The target is the toxin YafO from Pseudomonadota, with the modelled sequence: MALIVEINPDTRAAFLDPTFKKFPGLEQQLIEEFIYCKEHNATTDTFGSDAVFTFPPYAVDAQLARIHIKLPDEQPWPPRTPDRQKKSNTYLVYAQHLWNPDRYSILAVVTPAHDLMSAANTQLISHFSACAEDFHNR

The starting binder is a 118-residue nanobody (VHH): QVKLEESGGGLVQAGGSLRLSCAASGSPLSYFDVGWFRQAPGKEREFVADISRSDGKTYYADSVKGRFTIYRDNYKNTVYLQMNSLKPEDTAVYYCNADNYRVGLEYWGQGTQVTVSS

This is the structural model for those sequences.
Amino acid sequence: MALIVEINPDTRAAFLDPTFKKFPGLEQQLIEEFIYCKEHNATTDTFGSDAVFTFPPYAVDAQLARIHIKLPDEQPWPPRTPDRQKKSNTYLVYAQHLWNPDRYSILAVVTPAHDLMSAANTQLISHFSACAEDFHNR
Amino acid sequence: QVKLEESGGGLVQAGGSLRLSCAASGSPLSYFDVGWFRQAPGKEREFVADISRSDGKTYYADSVKGRFTIYRDNYKNTVYLQMNSLKPEDTAVYYCNADNYRVGLEYWGQGTQVTVSS
Repeated sequence: MALIVEINPDTRAAFLDPTFKKFPGLEQQLIEEFIYCKEHNATTDTFGSDAVFTFPPYAVDAQLARIHIKLPDEQPWPPRTPDRQKKSNTYLVYAQHLWNPDRYSILAVVTPAHDLMSAANTQLISHFSACAEDFHNR
Repeated sequence: QVKLEESGGGLVQAGGSLRLSCAASGSPLSYFDVGWFRQAPGKEREFVADISRSDGKTYYADSVKGRFTIYRDNYKNTVYLQMNSLKPEDTAVYYCNADNYRVGLEYWGQGTQVTVSS
């Protein structure tokens, strides 16, 4: 089964394009790496631990998740780093489609992620949840 | 909701010791793999140590092996990081992480500052 991965049209300009402009070629690279990691249930030296958001409840309902990643100006994880140790302060935020588990929408690259997407600072999580809702309806 | 609170950071001279604590509420820490990560200003976050939920096995970054010890106290719902023979390069904010990869859950504390002076 082929995965279908989009760049979310509602979040692209504000939350992805600044990163893609800084690192030419990264958009295609991110999509390919995302597909590889999902197809193989694996991490790489730049795509690390993958976890769902558990709060607030609307983020759970929206199927929001994030992958810890390394950008091209960051040091890749060393070879043989265990998956659960591959944690960074840069998130790739995405949603899995509610009704088609082969469909994903990449919503954002966020850094410093720990500060911007905490339980105490839910504005971005709320916004991405709303954008994921439009994705689920297509 | 699970909450993690780190404590025990502070200023210490090189060669000294500190013990960090990660206390949890909202769930038993025994349900999670628990680890410590650190980040210095202008540096990337790096792994320090963790302790497995299933068998209590511990893992350490090479830079801290033999100096740091992670251990769990389930009665206090707390994980500790004993840091001995501290060096200036150990200076960072230390973050507690609780992870259950089987269900895709991950939680972070807000961090505690450790500063090692020469």

The site spans target strands (Ser49 to Val52, Arg66, His68), helical residues (Asp83 to Gln85, His114) and loops that include Thr54, Lys70, Lys87 and Asn89. Numbering runs sequentially along each chain and follows no antibody scheme. At the start, the binder's CDR2 meets target Arg84, while CDR3 reaches target Val52, Thr54, Arg66, His68 and Lys87. The binder's framework also takes part, around target Lys70, Gln85 and His114.

Every effect reported here rests on a model's rating of a predicted interface, so structures and outcomes alike are computed, not measured. Each step mutates the binder and is compared with the working design, the best one so far.

Gly104→Val, in CDR3, makes the modelled interaction much weaker. The glycine shares a backbone hydrogen bond with target Val52, whereas the variant cannot be placed reliably on the target. Valine branches right beside the backbone and may crowd this pairing, though no dependable structure is available to show it.

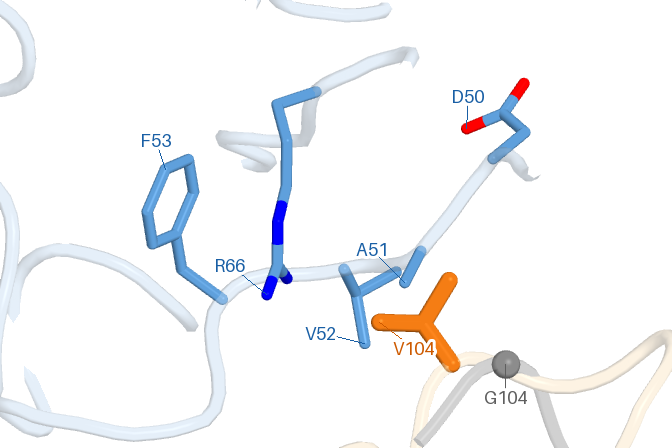
Gly104→Val laid onto the earlier design's pose near target Ala51, Val52 and Arg66, with the old side chain gray, the new one orange and target residues blue. These views use one predicted model apiece and draw its polar contacts as dashes; the discussion ignores those that don't recur across predictions.

Asp50→Gln, in CDR2, is predicted to be strongly deleterious. The aspartate forms a salt bridge with target Arg84, and with glutamine the model settles on no trustworthy arrangement. A longer, neutral amide can accept hydrogen bonds but cannot offset the arginine's charge, which probably contributes to the loss.

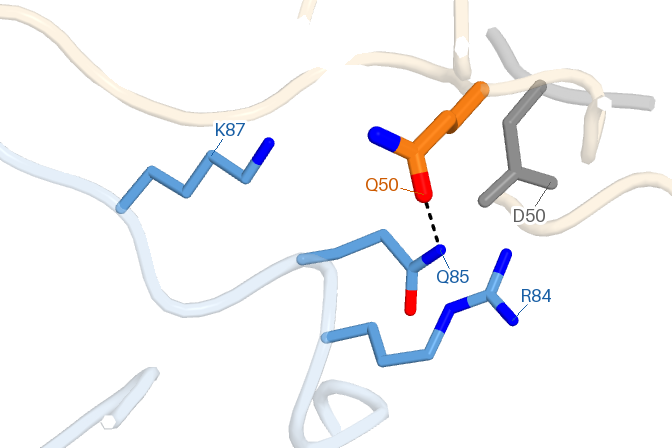
Asp50→Gln beside target Arg84, Gln85 and Lys87.

With Asp99→Leu, predicted binding is sharply reduced. This CDR3 aspartate pairs with the charge of target Lys87, and the binding mode becomes uncertain without it. Leucine is similar in shape but nonpolar, so it offers nothing to the lysine's ammonium group.

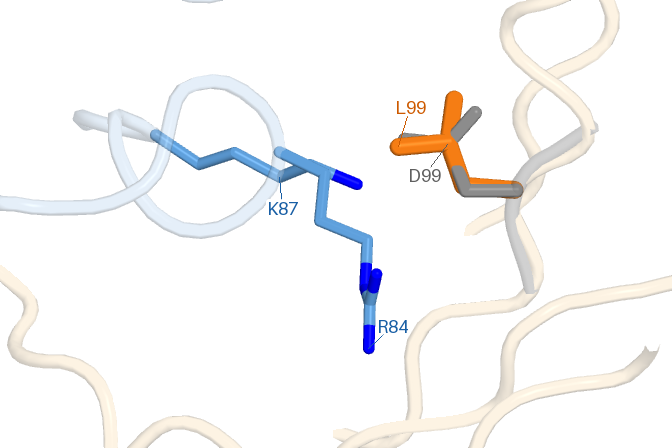
Asp99→Leu laid onto the earlier design's pose, with target Arg84 and Lys87.

Tyr107→Ser scores below the working design. The CDR3 tyrosine rests against target Thr54, while serine makes no lasting contact with the target. It keeps a hydroxyl, but appears too short to replace the surface of the ring.

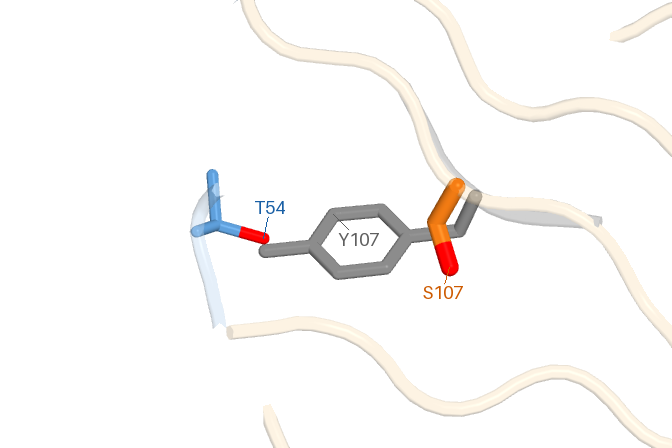
Tyr107→Ser next to target Thr54.

Asp50→Val is predicted to destabilize the complex severely. The salt bridge to target Arg84 is again removed, and again no reliable binding mode emerges. A polar and a nonpolar replacement now give the same result, pointing to the charge that both lack.

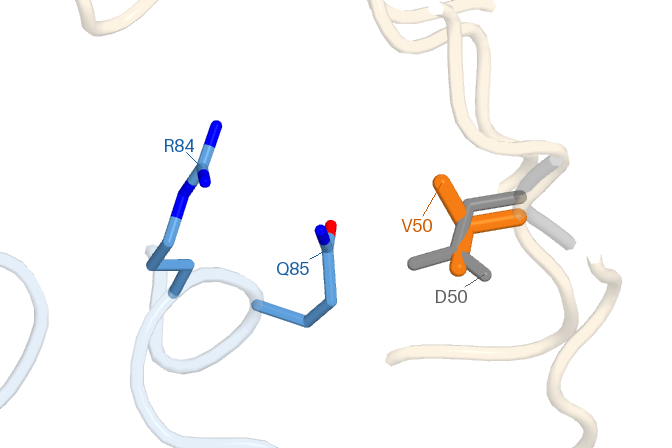
Asp50→Val with target Arg84 and Gln85.

Tyr101→Gln, in CDR3, makes the modelled interaction stronger. The tyrosine had no consistent partner on the target, but glutamine donates or accepts a hydrogen bond at target Ser49 and lies against Asp83 and Arg84. A slim, flexible amide seems to suit this polar patch better than a rigid ring. Gln101 joins the working design.

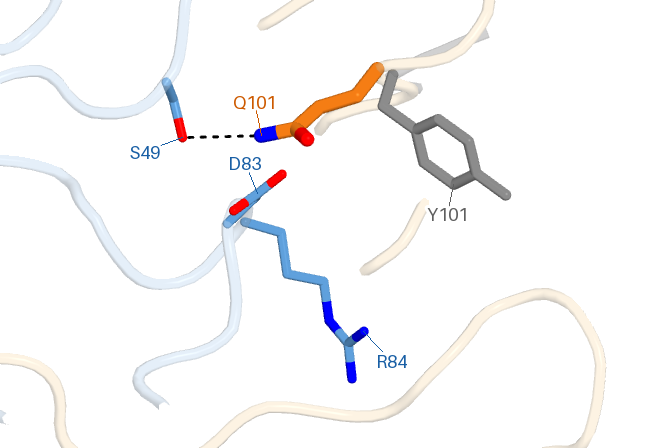
Tyr101→Gln among target Ser49, Asp83 and Arg84.

Predicted binding is reduced by Asp50→Glu. Like aspartate, glutamate touches target Arg84 and forms a salt bridge with it, but binder Gln101 loses its contact with target Asp83. The extra methylene may disturb the fit around the arginine, suggesting that length matters here as well as charge.

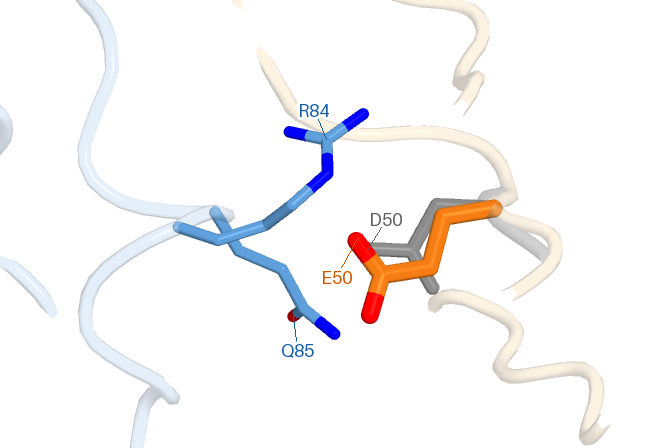
Asp50→Glu facing target Arg84 and Gln85.

Ser52→Leu, in CDR2, is predicted to stabilize the complex. Serine only grazes target Arg84, whereas leucine sits firmly against it. Although arginine is charged, its aliphatic stem and the flat face of its guanidinium group can both accept a nonpolar neighbour, which plausibly explains the gain. The working design now carries Gln101 and Leu52.

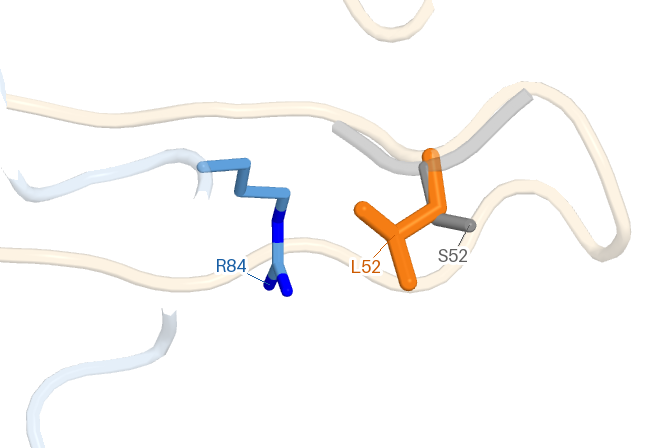
Ser52→Leu alongside target Arg84.

Leu52→Asn scores lower than the working design. Asparagine does not maintain the contact that leucine makes with target Arg84. A close approach of like charges, between binder Glu44 and target Glu74, also disappears without rescuing the variant. Taken with serine, this suggests that the position benefits from nonpolar bulk, so Leu52 stays.

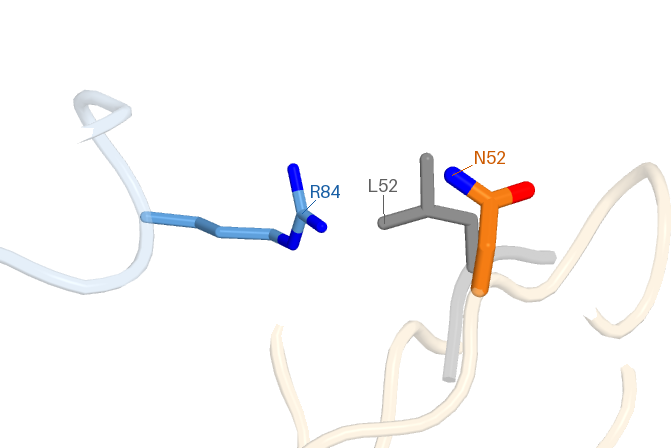
Leu52→Asn near target Arg84.

Gly104→Asp is predicted to be highly deleterious. Aspartate touches target Ala51, but the backbone hydrogen bond to target Val52 is gone. Binder Asp33, Gln39 and Gln101 lose contacts with target Arg84, Asn89 and Asp83, respectively, although binder Glu106 gains a salt bridge to target Lys87. A short, charged side chain may be hard to accommodate against this strand, which itself carries an aspartate.

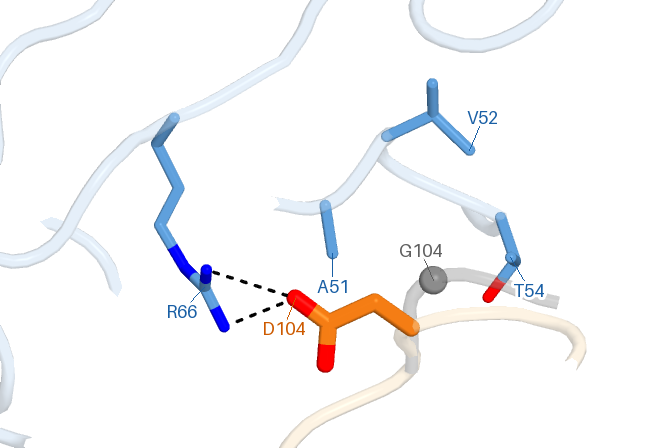
Gly104→Asp with the old binder laid onto the new pose, showing target Ala51, Val52, Thr54 and Arg66.

Gly104→Val, now in the design with Gln101 and Leu52, scores far below the working design. This time the model places the variant, and valine keeps the backbone bond to target Val52 while touching Ala51. Binder Glu106 gains the bridge to target Lys87, and binder Glu44 loses side-chain packing against target Gln75. These changes do not explain so large a drop, though strain from the branched side chain is possible.

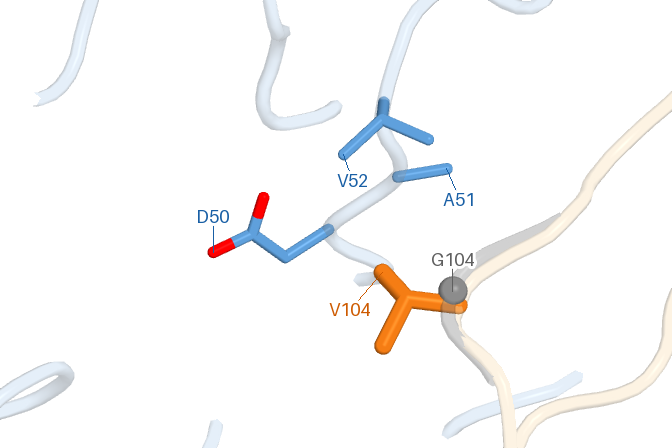
Gly104→Val against target Asp50, Ala51 and Val52.

The modelled interaction gets weaker with Asp50→Asn. Asparagine is nearly the same shape as aspartate, yet it loses the salt bridge and only brushes target Arg84 and Gln85. Among other shifts, binder Tyr59 loses contact with Arg84, while binder Glu106 engages target Arg66 and Lys87 more closely. With shape preserved, this is the clearest indication that the negative charge matters.

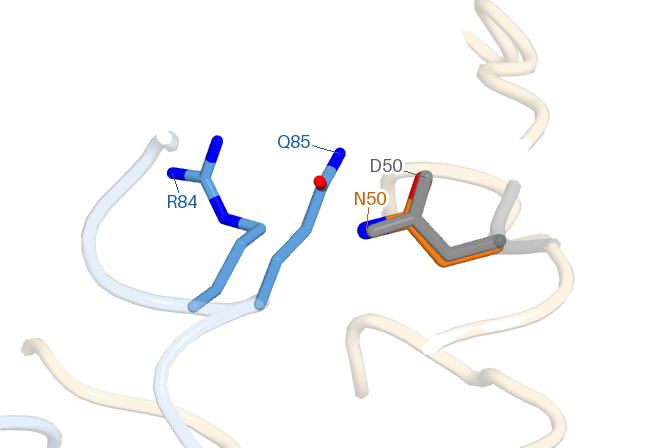
Asp50→Asn beside target Arg84 and Gln85.

Tyr107→Asn is predicted to destabilize the complex greatly. The contact with target Thr54 vanishes and the binder shifts on the target. Binder Gly104 now hydrogen-bonds to target Arg66, and binder Leu105 meets target Phe53 and Phe55, but binder Asp33, Phe37 and Gln39 lose contacts with target Arg84, Gln85 and Asn89. Both small polar replacements score below tyrosine, so its ring may help hold the binder in position.

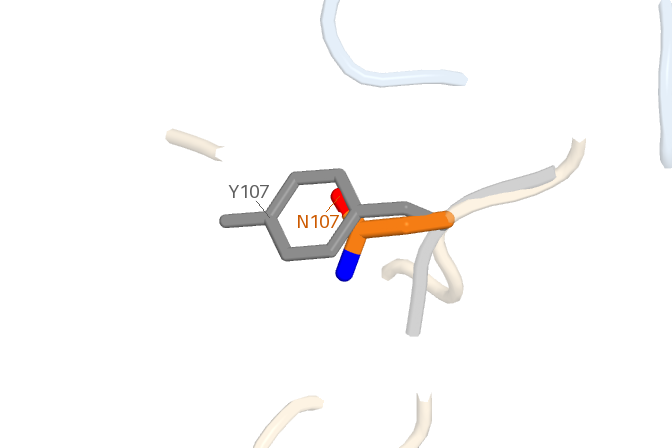
Tyr107→Asn with the old binder laid onto the new pose, where no target residue is close enough to be drawn.

Leu105→Met, in CDR3, leaves predicted binding essentially unchanged. Leucine skims target Ala51, Val52 and Thr54, while methionine makes a firmer contact with Thr54 alone. One nonpolar side chain apparently serves about as well as the other, and the working design keeps leucine.

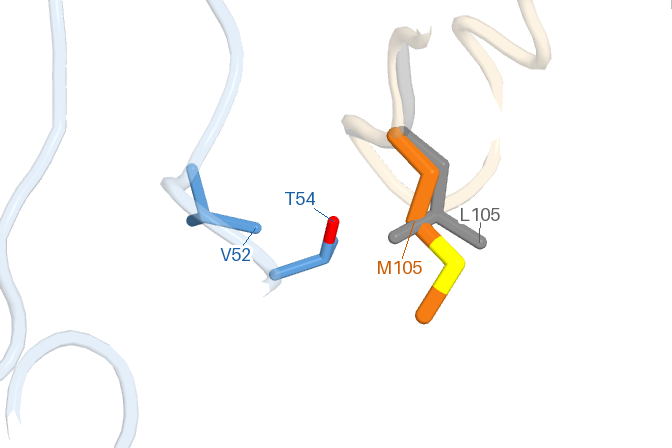
Leu105→Met near target Val52 and Thr54.

Arg102→Glu is predicted to be neutral. Neither side chain at this CDR3 position makes a persistent contact with the target, which is consistent with a full charge reversal having so little effect. The mutation is not carried forward.

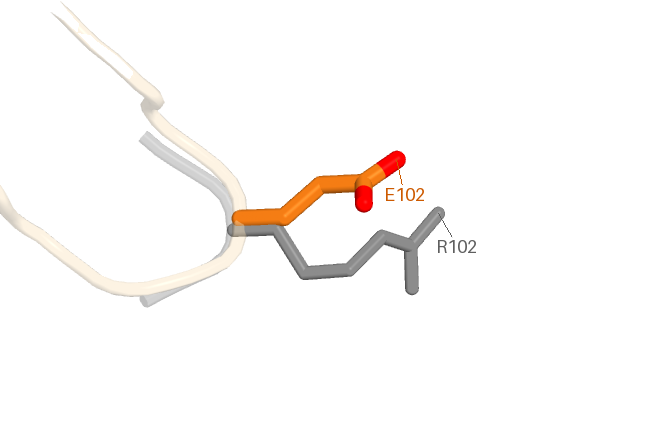
Arg102→Glu, with no target residue near enough to be drawn.

Tyr59→Met, in CDR2, scores about level with the working design. Tyrosine lies against target Arg84, and methionine touches target Pro82 instead. The exchange of one packing contact for another appears to balance out, and Tyr59 is retained.

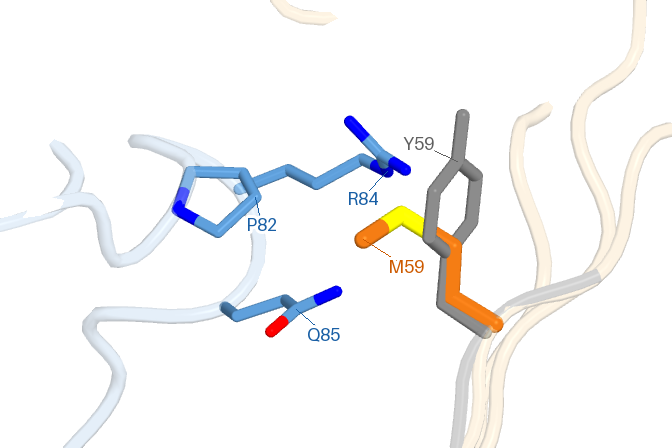
Tyr59→Met with target Pro82, Arg84 and Gln85.

Asp99→Phe makes the modelled interaction far weaker. The ring contacts target Ser49 and Arg84, but this position's salt bridge to Lys87 is lost. Binder Glu106 picks up a bridge to that lysine and binder Gln101 a hydrogen bond to target Asp83, while binder Gln39 and Glu44 lose hydrogen bonds to target Asn89 and Gln75. As with leucine, nonpolar surface seems a poor substitute for the charge pair.

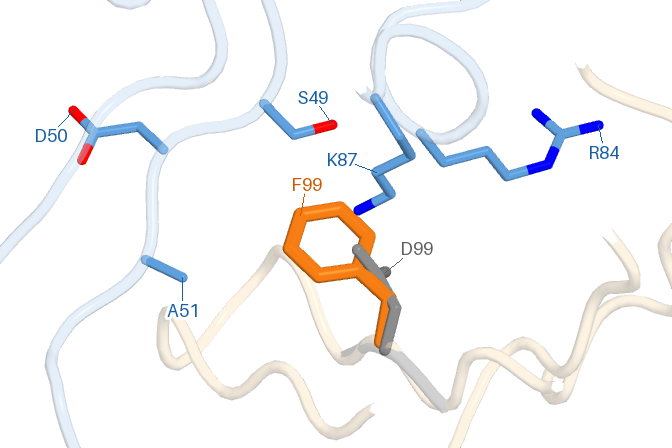
Asp99→Phe among target Ser49, Arg84 and Lys87.

Predicted binding is improved by Gly104→Met. Methionine preserves the backbone hydrogen bond to target Val52 and adds side-chain contact along target Asp50, Ala51 and Val52. Binder Arg45 also gains contact with target Ser88. Unlike valine and aspartate, methionine is long and unbranched, which may let it lie along the strand without crowding the backbone or introducing a charge. Met104 enters the working design.

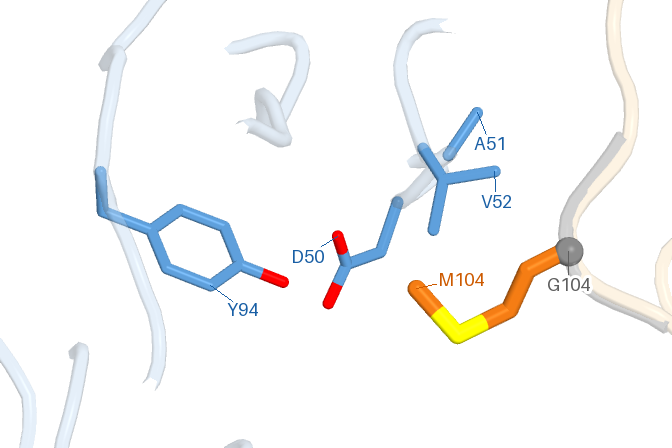
Gly104→Met along target Asp50, Ala51 and Val52, with Tyr94 also drawn.

The best design overall carries Ser52→Leu + Tyr101→Gln + Gly104→Met. It scores far above the starting nanobody, and its interface is predicted with confidence.

Its sequence is: QVKLEESGGGLVQAGGSLRLSCAASGSPLSYFDVGWFRQAPGKEREFVADILRSDGKTYYADSVKGRFTIYRDNYKNTVYLQMNSLKPEDTAVYYCNADNQRVMLEYWGQGTQVTVSS

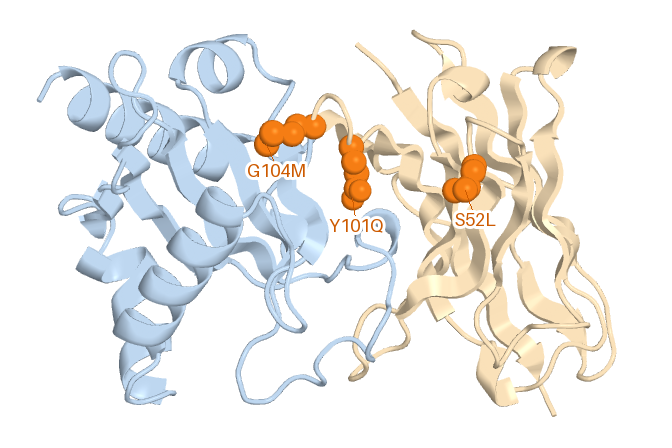
The whole final complex, with the target pale blue, the binder pale orange and the side chains that differ from the start shown as orange spheres.

The predictions favor a binder that meets target Arg84 and Lys87 with aspartates, at binder positions 50 and 99. Neutral replacements reduce predicted binding at both, and even glutamate falls short at position 50. Around these charge pairs, the models prefer a nonpolar leucine at binder position 52 against Arg84, and a flexible polar glutamine at position 101 that reaches target Ser49 and Asp83.

Along the target strand from Asp50 to Val52, they favor a backbone hydrogen bond combined with a long, unbranched, uncharged side chain at binder position 104, and they disfavor valine and aspartate there. Tyrosine is preferred at binder position 107, against target Thr54, and small polar residues are best avoided at both 52 and 107. Binder positions 59, 102 and 105 each tolerate the one replacement tried.

The remaining interface includes binder Glu106 at target Arg66 and His68, Glu44 at target Lys70, and Arg45, Tyr95 and Trp108 around target His114. These residues were not mutated, so their individual contributions to predicted binding remain untested.